# Shaping a minibinder against bacterial thioredoxin

The target is bacterial thioredoxin, a small protein that reduces disulfide bonds, and the binder is a helical miniprotein of 94 residues.

Target sequence: MAKYIDLTQDTIEQTIKEGVSLVDFWAPWCGPCRMIAPVIEQLAQDFEGKAKICKVNTEDEQDLTMKYGIRSVPTILFVKDGEVLDQIIGATSKAALEEKLNTYL

Starting design: SNLDKRDEKLVRALRFFFYLVPLDGDFKEVREFVSELHDKIKSKRAKEELLELLERFLERIEEKIKIEPKNREKRIELAKKVREFAKEIRKKIQ

A model of the two together, with the target as the first chain:
Amino acid sequence: MAKYIDLTQDTIEQTIKEGVSLVDFWAPWCGPCRMIAPVIEQLAQDFEGKAKICKVNTEDEQDLTMKYGIRSVPTILFVKDGEVLDQIIGATSKAALEEKLNTYL
Amino acid sequence: SNLDKRDEKLVRALRFFFYLVPLDGDFKEVREFVSELHDKIKSKRAKEELLELLERFLERIEEKIKIEPKNREKRIELAKKVREFAKEIRKKIQ
């Protein structure tokens, strides 16, 4: 069963350097983050082999969160070949996330 | 000492929480996180820093109310609740 990838400061560069990645920055205290968590899990299944679906726990990865300029949660980044191309700030629909992912494939 | 370093870590967590929490968000998140950390913090100085962070958060909400019409009512409601919460925390410290 395909699952999202938990990223840390040590693993993010290698993970996102090739192909398309979605990176969900979230926090345990964040209600809207918990609301989209099932969507992120479904995308990991739907996009297996097409895109990497990733999560960063901002409480554990404060420096990483600041490095990417994240100022609120949830924030979802769309990365291609190591370059951040787009973002969505705040909770959103599965359809919106799919549309963004398909744009960058 | 270990106690001083533990309280410093908790205050840093509070600073980062307030860095990320929305200015038009749900008061429940603020109340739950801040209360949990307040209960864990032992020194009076660190509790006073917690209160300062909460009061700064209120100031940021109030500034946003002035300049941004979108979500203004949500921000006003959040500000009212944060203001009352800050009063509760102040009483507990004294």
């Amino acid at each position: 069963m395909a699952k999202y990838i938990d990223l840390t400061q040590d693993t993010i560069e290698q993970t996102i350097k090739e192909g398309v990645s979605l990176v969900d920055f979230w926090a345990p205290w964040c209600g809207p983050c918990r609301m989209i968590a099932p969507v992120i899990e479904q995308l990991a299944q739907d996009f297996e082999g097409k895109a990497k679906i990733c999560k960063v726990n901002t409480e554990d990865e404060q420096d990483l969160t600041m490095k990417y300029g994240i100022r609120s949660v949830p924030t979802i980044l769309f990365v291609k070949d190591g370059e951040v191309l787009d973002q969505i700030i705040g909770a959103t629909s599965k359809a919106a996330l799919e549309e963004k992912l398909n744009t960058y494939l | 000492s270990n106690l001083d370093k533990r309280d410093e870590k908790l205050v840093r967590a509070l600073r980062f929480f307030f860095y990320l929490v929305p200015l038009d968000g749900d008061f429940k998140e603020v109340r739950e996180f801040v209360s949990e950390l307040h209960d864990k913090i032992k020194s009076k100085r660190a509790k006073e820093e917690l209160l300062e962070l909460l009061e700064r958060f209120l100031e940021r909400i109030e500034e946003k109310i002035k300049i941004e019409p979108k979500n203004r009512e949500k921000r006003i409601e959040l500000a009212k609740k944060v203001r009352e919460f800050a009063k509760e925390i102040r009483k507990k410290i004294q």

All structures and effects here are predicted by a model, not measured, and real binding may differ.

The starting design lays its first helix across the target's loops and a neighboring helix. Binder Phe16 rests on target Thr58, Gln62, Thr65 and Met66, while binder Leu20 sits among target Trp29, Thr58, Ile70 and Arg71. Binder Tyr19 lies against target Met66 and Arg71. It hydrogen-bonds to the backbone of target Ile70 and, through its own backbone, to Arg71.

The target's Trp29 also meets binder Phe17, the loop residue Val21, and Phe33 of the second helix. From that helix, binder Glu29 touches target Cys30 and hydrogen-bonds to the backbone of Gly31. On the third helix, binder Arg60 lies near the like charge of target Arg71.

Every mutation is in the binder, and each design is built on and compared with the best so far, called the current lead.

## The end of the first helix

Problem: What happens when Leu20Met exchanges a branched hydrophobic side chain for an unbranched one?

Solution: Computed binding goes down. Leucine fits between target Trp29, Thr58, Ile70 and Arg71, whereas the methionine design cannot be placed reliably on the target. Being hydrophobic is apparently not enough here, and shape may matter too.

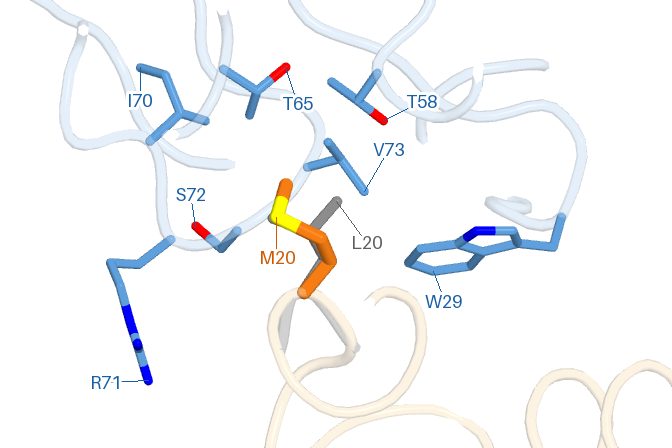
Leu20Met is shown with the old side chain in gray, the new one in orange, and target residues including Trp29, Thr58, Ile70 and Arg71 in blue. Each close-up shows one of several predicted models, with close polar atoms joined by dashes; the text counts only contacts that most of the models share.

Problem: How does the starting design respond to Tyr19Glu together with Leu20Val?

Solution: It is predicted to bind much more weakly, and no dependable binding arrangement emerges. An acid replaces the ring that covers target Met66 and Arg71, and a shorter side chain replaces the leucine beside target Trp29. Either mutation could be responsible.

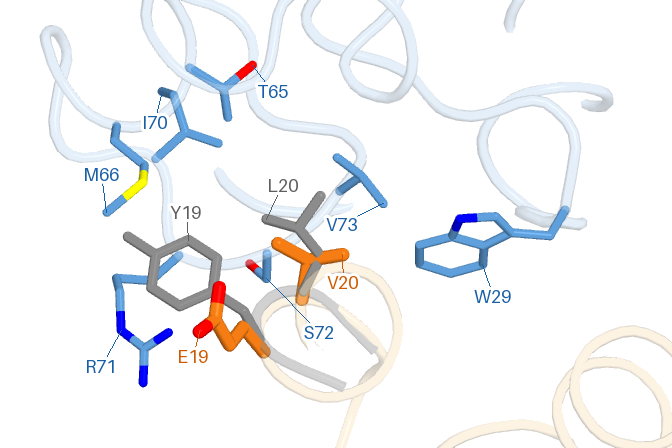
Tyr19Glu and Leu20Val are overlaid on the earlier design's pose, near target Trp29, Met66, Ile70 and Arg71.

Problem: What about Leu20Asn, with Val21Phe in the adjoining loop?

Solution: The calculation strongly disfavors the pair and leaves the binder's position uncertain. Both original residues touch target Trp29. Asparagine brings a polar amide to a largely nonpolar contact and phenylalanine adds bulk, but their effects cannot be separated.

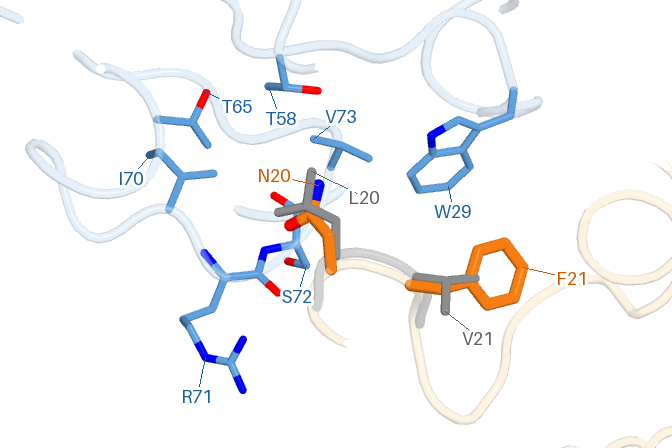
Leu20Asn and Val21Phe are laid onto the earlier design's pose, beside target Trp29, Thr58, Ile70 and Arg71.

Problem: Tyr19Gln trades an aromatic ring for an amide. What follows?

Solution: The modelled interaction gets much weaker, with no trustworthy pose. Glutamine can form hydrogen bonds, but probably cannot reproduce the way tyrosine lays a broad face on target Met66 and Arg71 while reaching the Ile70 backbone.

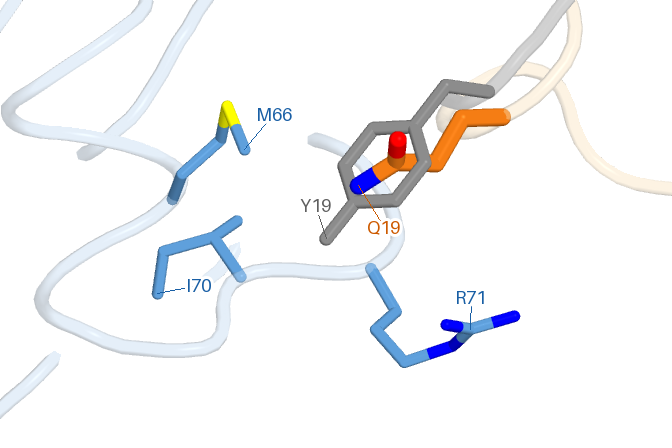
Tyr19Gln appears with target Met66, Ile70 and Arg71.

## The face of the second helix

Problem: Phe33Tyr adds a single hydroxyl group. Does it matter?

Solution: Computed binding goes up, and this design becomes the current lead. The ring still rests on target Trp29, and the hydroxyl now hydrogen-bonds to target Glu59. The likely benefit is a polar contact added without sacrificing the packing.

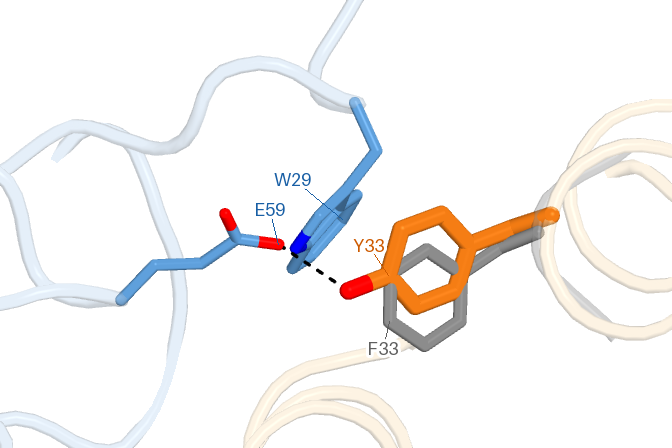
Phe33Tyr is drawn beside target Trp29 and Glu59.

Problem: Tyr33Thr puts a hydroxyl on a much shorter side chain. How does it fare?

Solution: It is expected to reduce affinity sharply. Tyrosine's contacts with target Trp29 and Glu59 vanish, and threonine finds no lasting partner, presumably for lack of reach. Binder Leu20 also loses a contact it has with target Ser72 in the current lead.

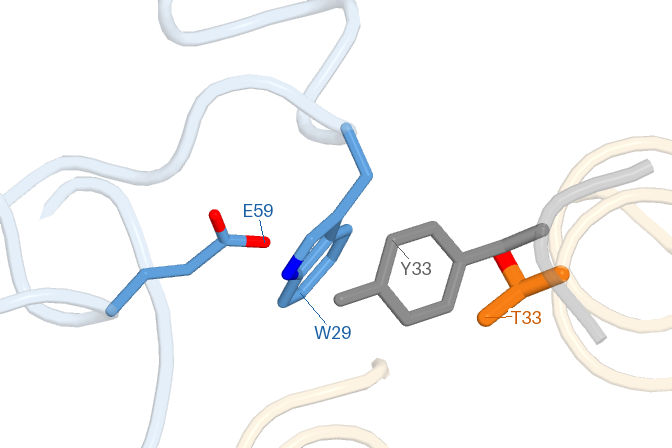
Tyr33Thr is shown with target Trp29 and Glu59.

Problem: What does a long, positively charged side chain do here, as in Tyr33Arg?

Solution: The design is predicted to bind more weakly. Arginine forms a salt bridge with target Glu59 but gives up the packing on Trp29. The charge pair seems not to repay the loss of the ring, and Tyr33 stays.

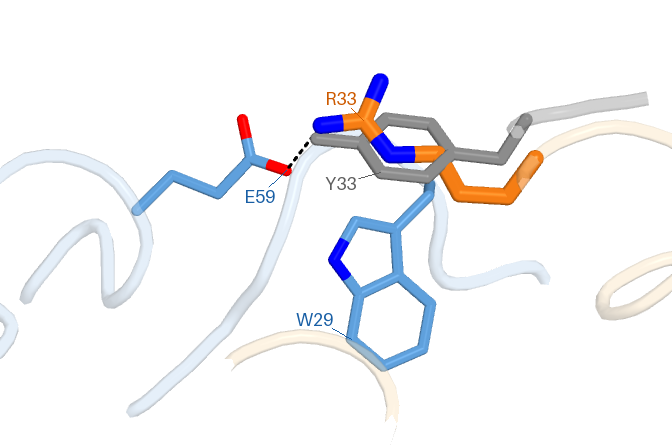
Tyr33Arg appears next to target Trp29 and Glu59.

## Along the first helix

Problem: Leu20Phe makes a hydrophobic side chain larger and aromatic. Which way does the prediction move?

Solution: Computed binding falls steeply. Leucine nestles against target Trp29, Thr58, Arg71 and Ser72, but with phenylalanine the model settles on no convincing complex. A rigid ring may be a poor match for that space.

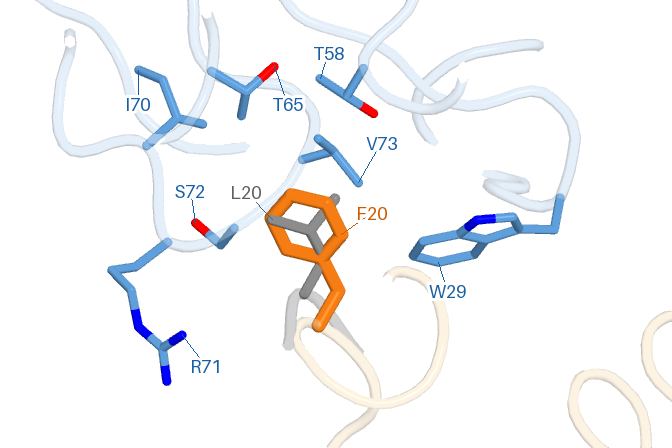
Leu20Phe is shown among target residues including Trp29, Thr58, Arg71 and Ser72.

Problem: One turn back, Phe16Met replaces a ring with a flexible chain. What is the result?

Solution: The modelled interaction gets much stronger, and Met16 joins Tyr33 in the current lead. Methionine touches the same target residues as phenylalanine: Thr58, Gln62, Thr65 and Met66. The gains appear elsewhere, as binder Leu20 meets target Ile70 and binder Glu29 meets target Trp29. A more pliable side chain may let the whole binder settle more snugly.

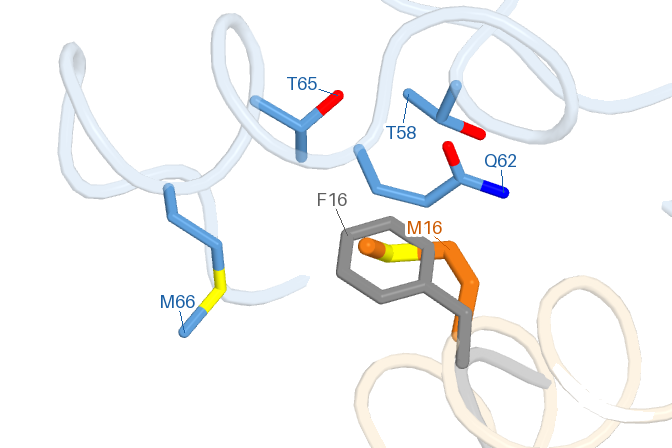
Phe16Met is drawn with target Thr58, Gln62, Thr65 and Met66.

Problem: How do Ala13Met and Tyr19Ile, both hydrophobic replacements, perform together?

Solution: They are heavily disfavored by the calculation, which yields no reliable placement. Methionine enlarges a small residue lying against target Glu59, while isoleucine lacks the ring that covers target Met66 and Arg71 and the hydroxyl that bonds to the Ile70 backbone. The result echoes Tyr19Gln, although Ala13Met may contribute.

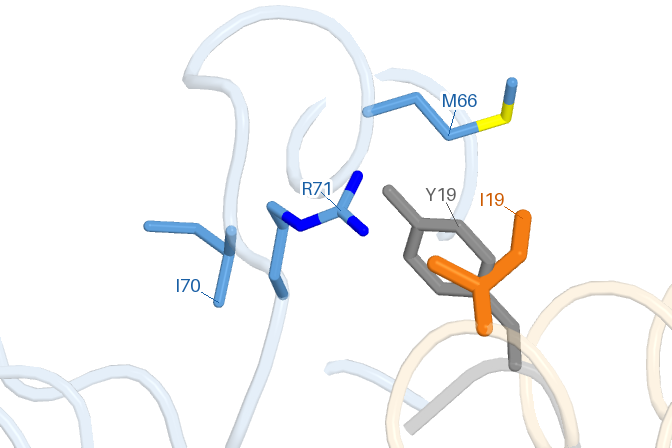
Tyr19Ile is shown beside target Met66, Ile70 and Arg71.

## Around the target's Trp29

Problem: Tyr33Ile puts a branched, nonpolar side chain on the second helix. What is its effect?

Solution: Predicted affinity drops greatly. Isoleucine only grazes target Trp29 and cannot hydrogen-bond to Glu59. Binder Met16 also loses target Thr58, while the backbone of binder Arg12 gains a hydrogen bond to target Gln62, suggesting a shift that does not make up for the missing tyrosine.

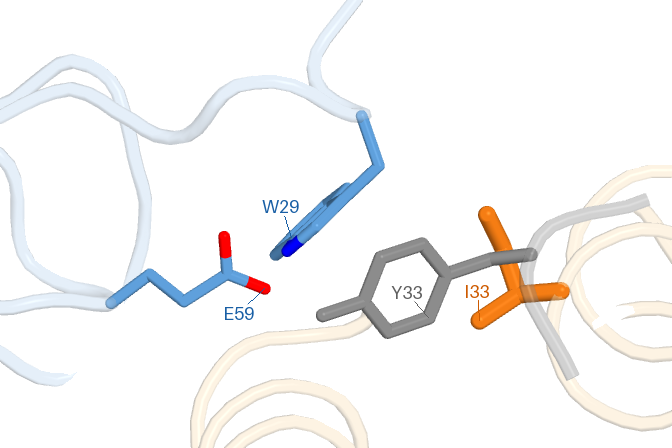
Tyr33Ile appears with target Trp29 and Glu59.

Problem: How does Leu20Phe behave now that Met16 is present?

Solution: The design is again predicted to bind much more weakly. This time phenylalanine keeps leucine's target partners and adds Thr65 and Val73, and the backbone of binder Arg12 bonds to target Gln62. These contacts do not explain the loss. Crowding is possible, since touching more residues need not mean fitting better.

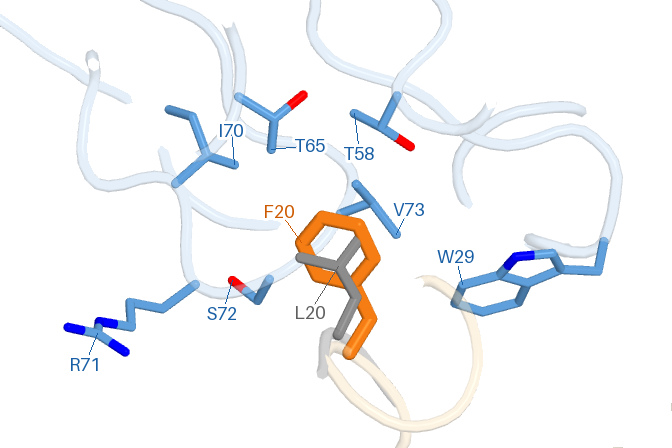
Leu20Phe is drawn among target Trp29, Thr58, Thr65, Ile70, Arg71, Ser72 and Val73.

Problem: Phe17Trp enlarges an aromatic residue on the first helix. What does the model make of it?

Solution: Computed binding goes far down. Phenylalanine lies against target Trp29, and with tryptophan the binder has no well-defined position. The larger ring may not fit among the other binder side chains gathered there.

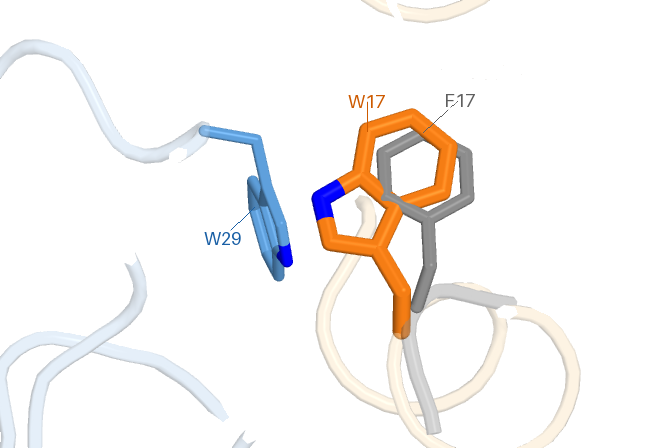
Phe17Trp is superimposed on the earlier design's pose, next to target Trp29.

## The second helix and the neighboring contacts

Problem: Glu29Val removes a negative charge and Leu37Lys adds a positive one. What is their joint effect?

Solution: The pair is expected to enhance affinity, and both enter the current lead. Valine only brushes target Trp29, where glutamate packs against it. Lysine, replacing a leucine with no stable target contact, forms a salt bridge with target Glu59. That bridge is a plausible source of the gain, but neither mutation is tested alone.

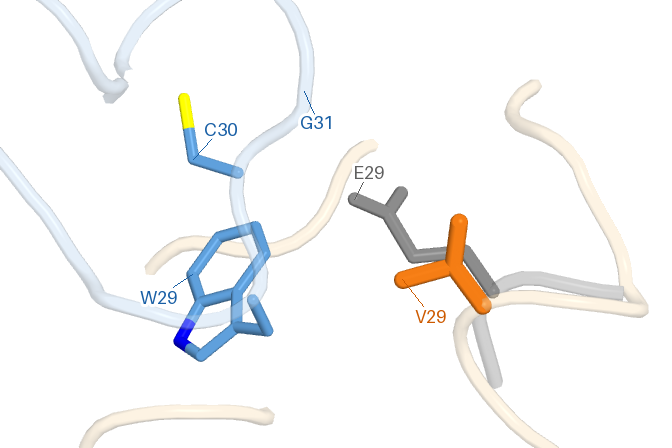
Glu29Val is shown near target Trp29, Cys30 and Gly31.

Problem: What happens when Met16Phe and Tyr33Arg are made in this background?

Solution: The modelled interaction weakens greatly. Phenylalanine adds target Met66, which Met16 no longer touches, but binder Leu20 loses target Ile70. Arginine stays against target Trp29 and exchanges the hydrogen bond to Glu59 for a salt bridge. Earlier single mutations favor Met16 and Tyr33 over these alternatives, so both changes may contribute.

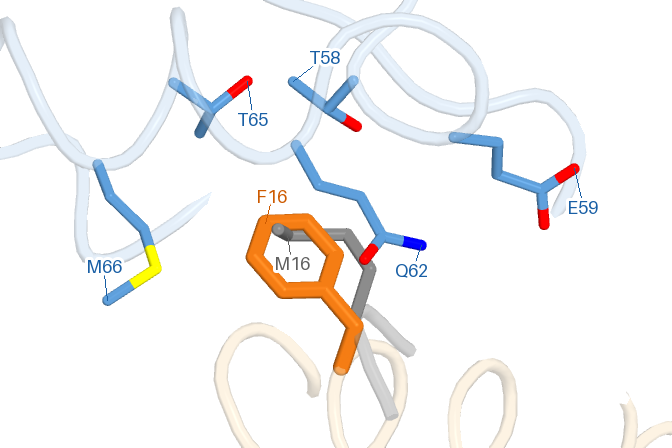
Met16Phe appears with target Thr58, Glu59, Gln62, Thr65 and Met66.

Problem: Val29Lys places another positive charge on the second helix. How does it compare?

Solution: It is disfavored by the calculation. Like valine, lysine skims target Trp29, and it also lightly touches Gly31. Such faint contacts offer no clear reason for the decline.

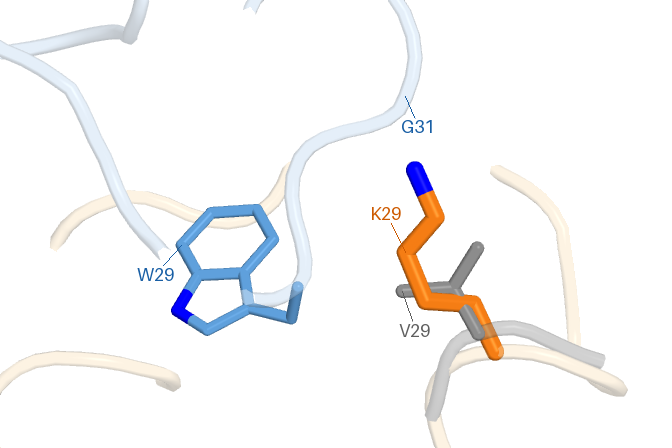
Val29Lys is drawn beside target Trp29 and Gly31.

Problem: What does Tyr33Thr do in a design carrying Met16, Val29 and Lys37?

Solution: Computed binding is about unchanged, and the current lead keeps Tyr33. Threonine loses the hydrogen bond to target Glu59 and scarcely reaches Trp29, yet its earlier penalty is gone. Perhaps binder Lys37 now holds Glu59 well enough to make tyrosine dispensable, though the two backgrounds also differ at binder positions 16 and 29.

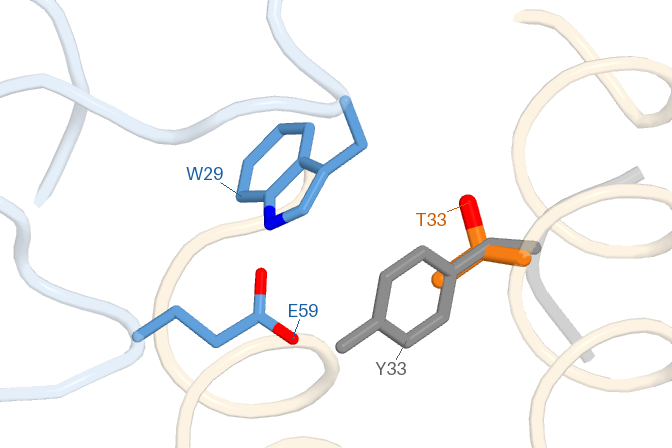
Tyr33Thr is pictured with target Trp29 and Glu59.

Problem: Tyr19Ala and Val29Ala trim side chains on the first and second helices. What is the outcome?

Solution: The design is predicted to bind more weakly. Ala19 loses tyrosine's packing on target Met66 and only grazes Arg71, while Ala29 gives up valine's light touch on target Trp29. The missing ring is the likelier cause, but this pair does not isolate it.

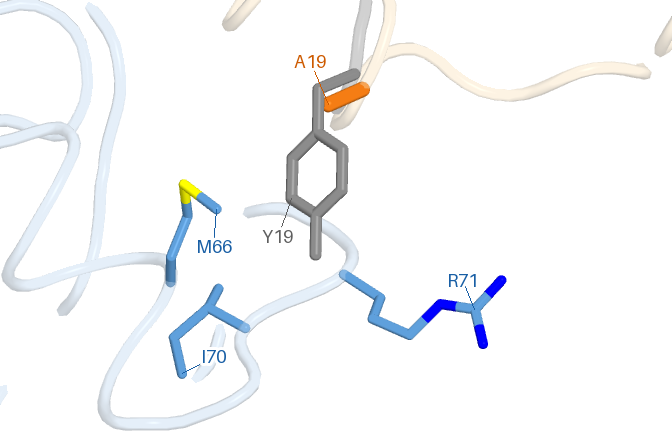
Tyr19Ala is shown with target Met66, Ile70 and Arg71.

## The interface as a whole

The best design of the series carries Phe16Met, Glu29Val, Phe33Tyr and Leu37Lys. It is predicted to bind much more tightly than the starting design, and its interface is modelled with confidence.

Final design: SNLDKRDEKLVRALRMFFYLVPLDGDFKVVREYVSEKHDKIKSKRAKEELLELLERFLERIEEKIKIEPKNREKRIELAKKVREFAKEIRKKIQ

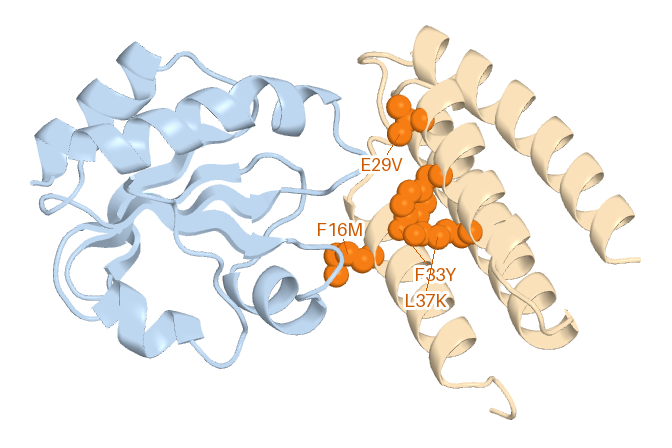
The final complex shows the target in pale blue and the binder in pale orange, with side chains that differ from the start as orange spheres.

Against this thioredoxin, the predictions favor a closely fitted, mostly hydrophobic face on the binder's first helix. Position 20 prefers leucine, set among target Trp29, Thr58, Ile70, Arg71 and Ser72. Position 19 prefers tyrosine across target Met66 and Arg71, and every design replacing it is disfavored. Flexible methionine outranks phenylalanine at position 16, against target Thr58, Gln62 and Thr65, while phenylalanine outranks tryptophan at position 17, beside target Trp29.

On the second helix, the predictions favor a partner for target Glu59. Binder Tyr33 supplies a hydrogen bond while also covering target Trp29, and binder Lys37, favored together with Val29, supplies a salt bridge. With that pair present, position 33 tolerates threonine.

The calculations argue against larger side chains at binder positions 17 and 20, against losing the ring at 19, and against arginine at 33 or lysine at 29. An extra contact or salt bridge appears most useful when it preserves the fit of the residues around it.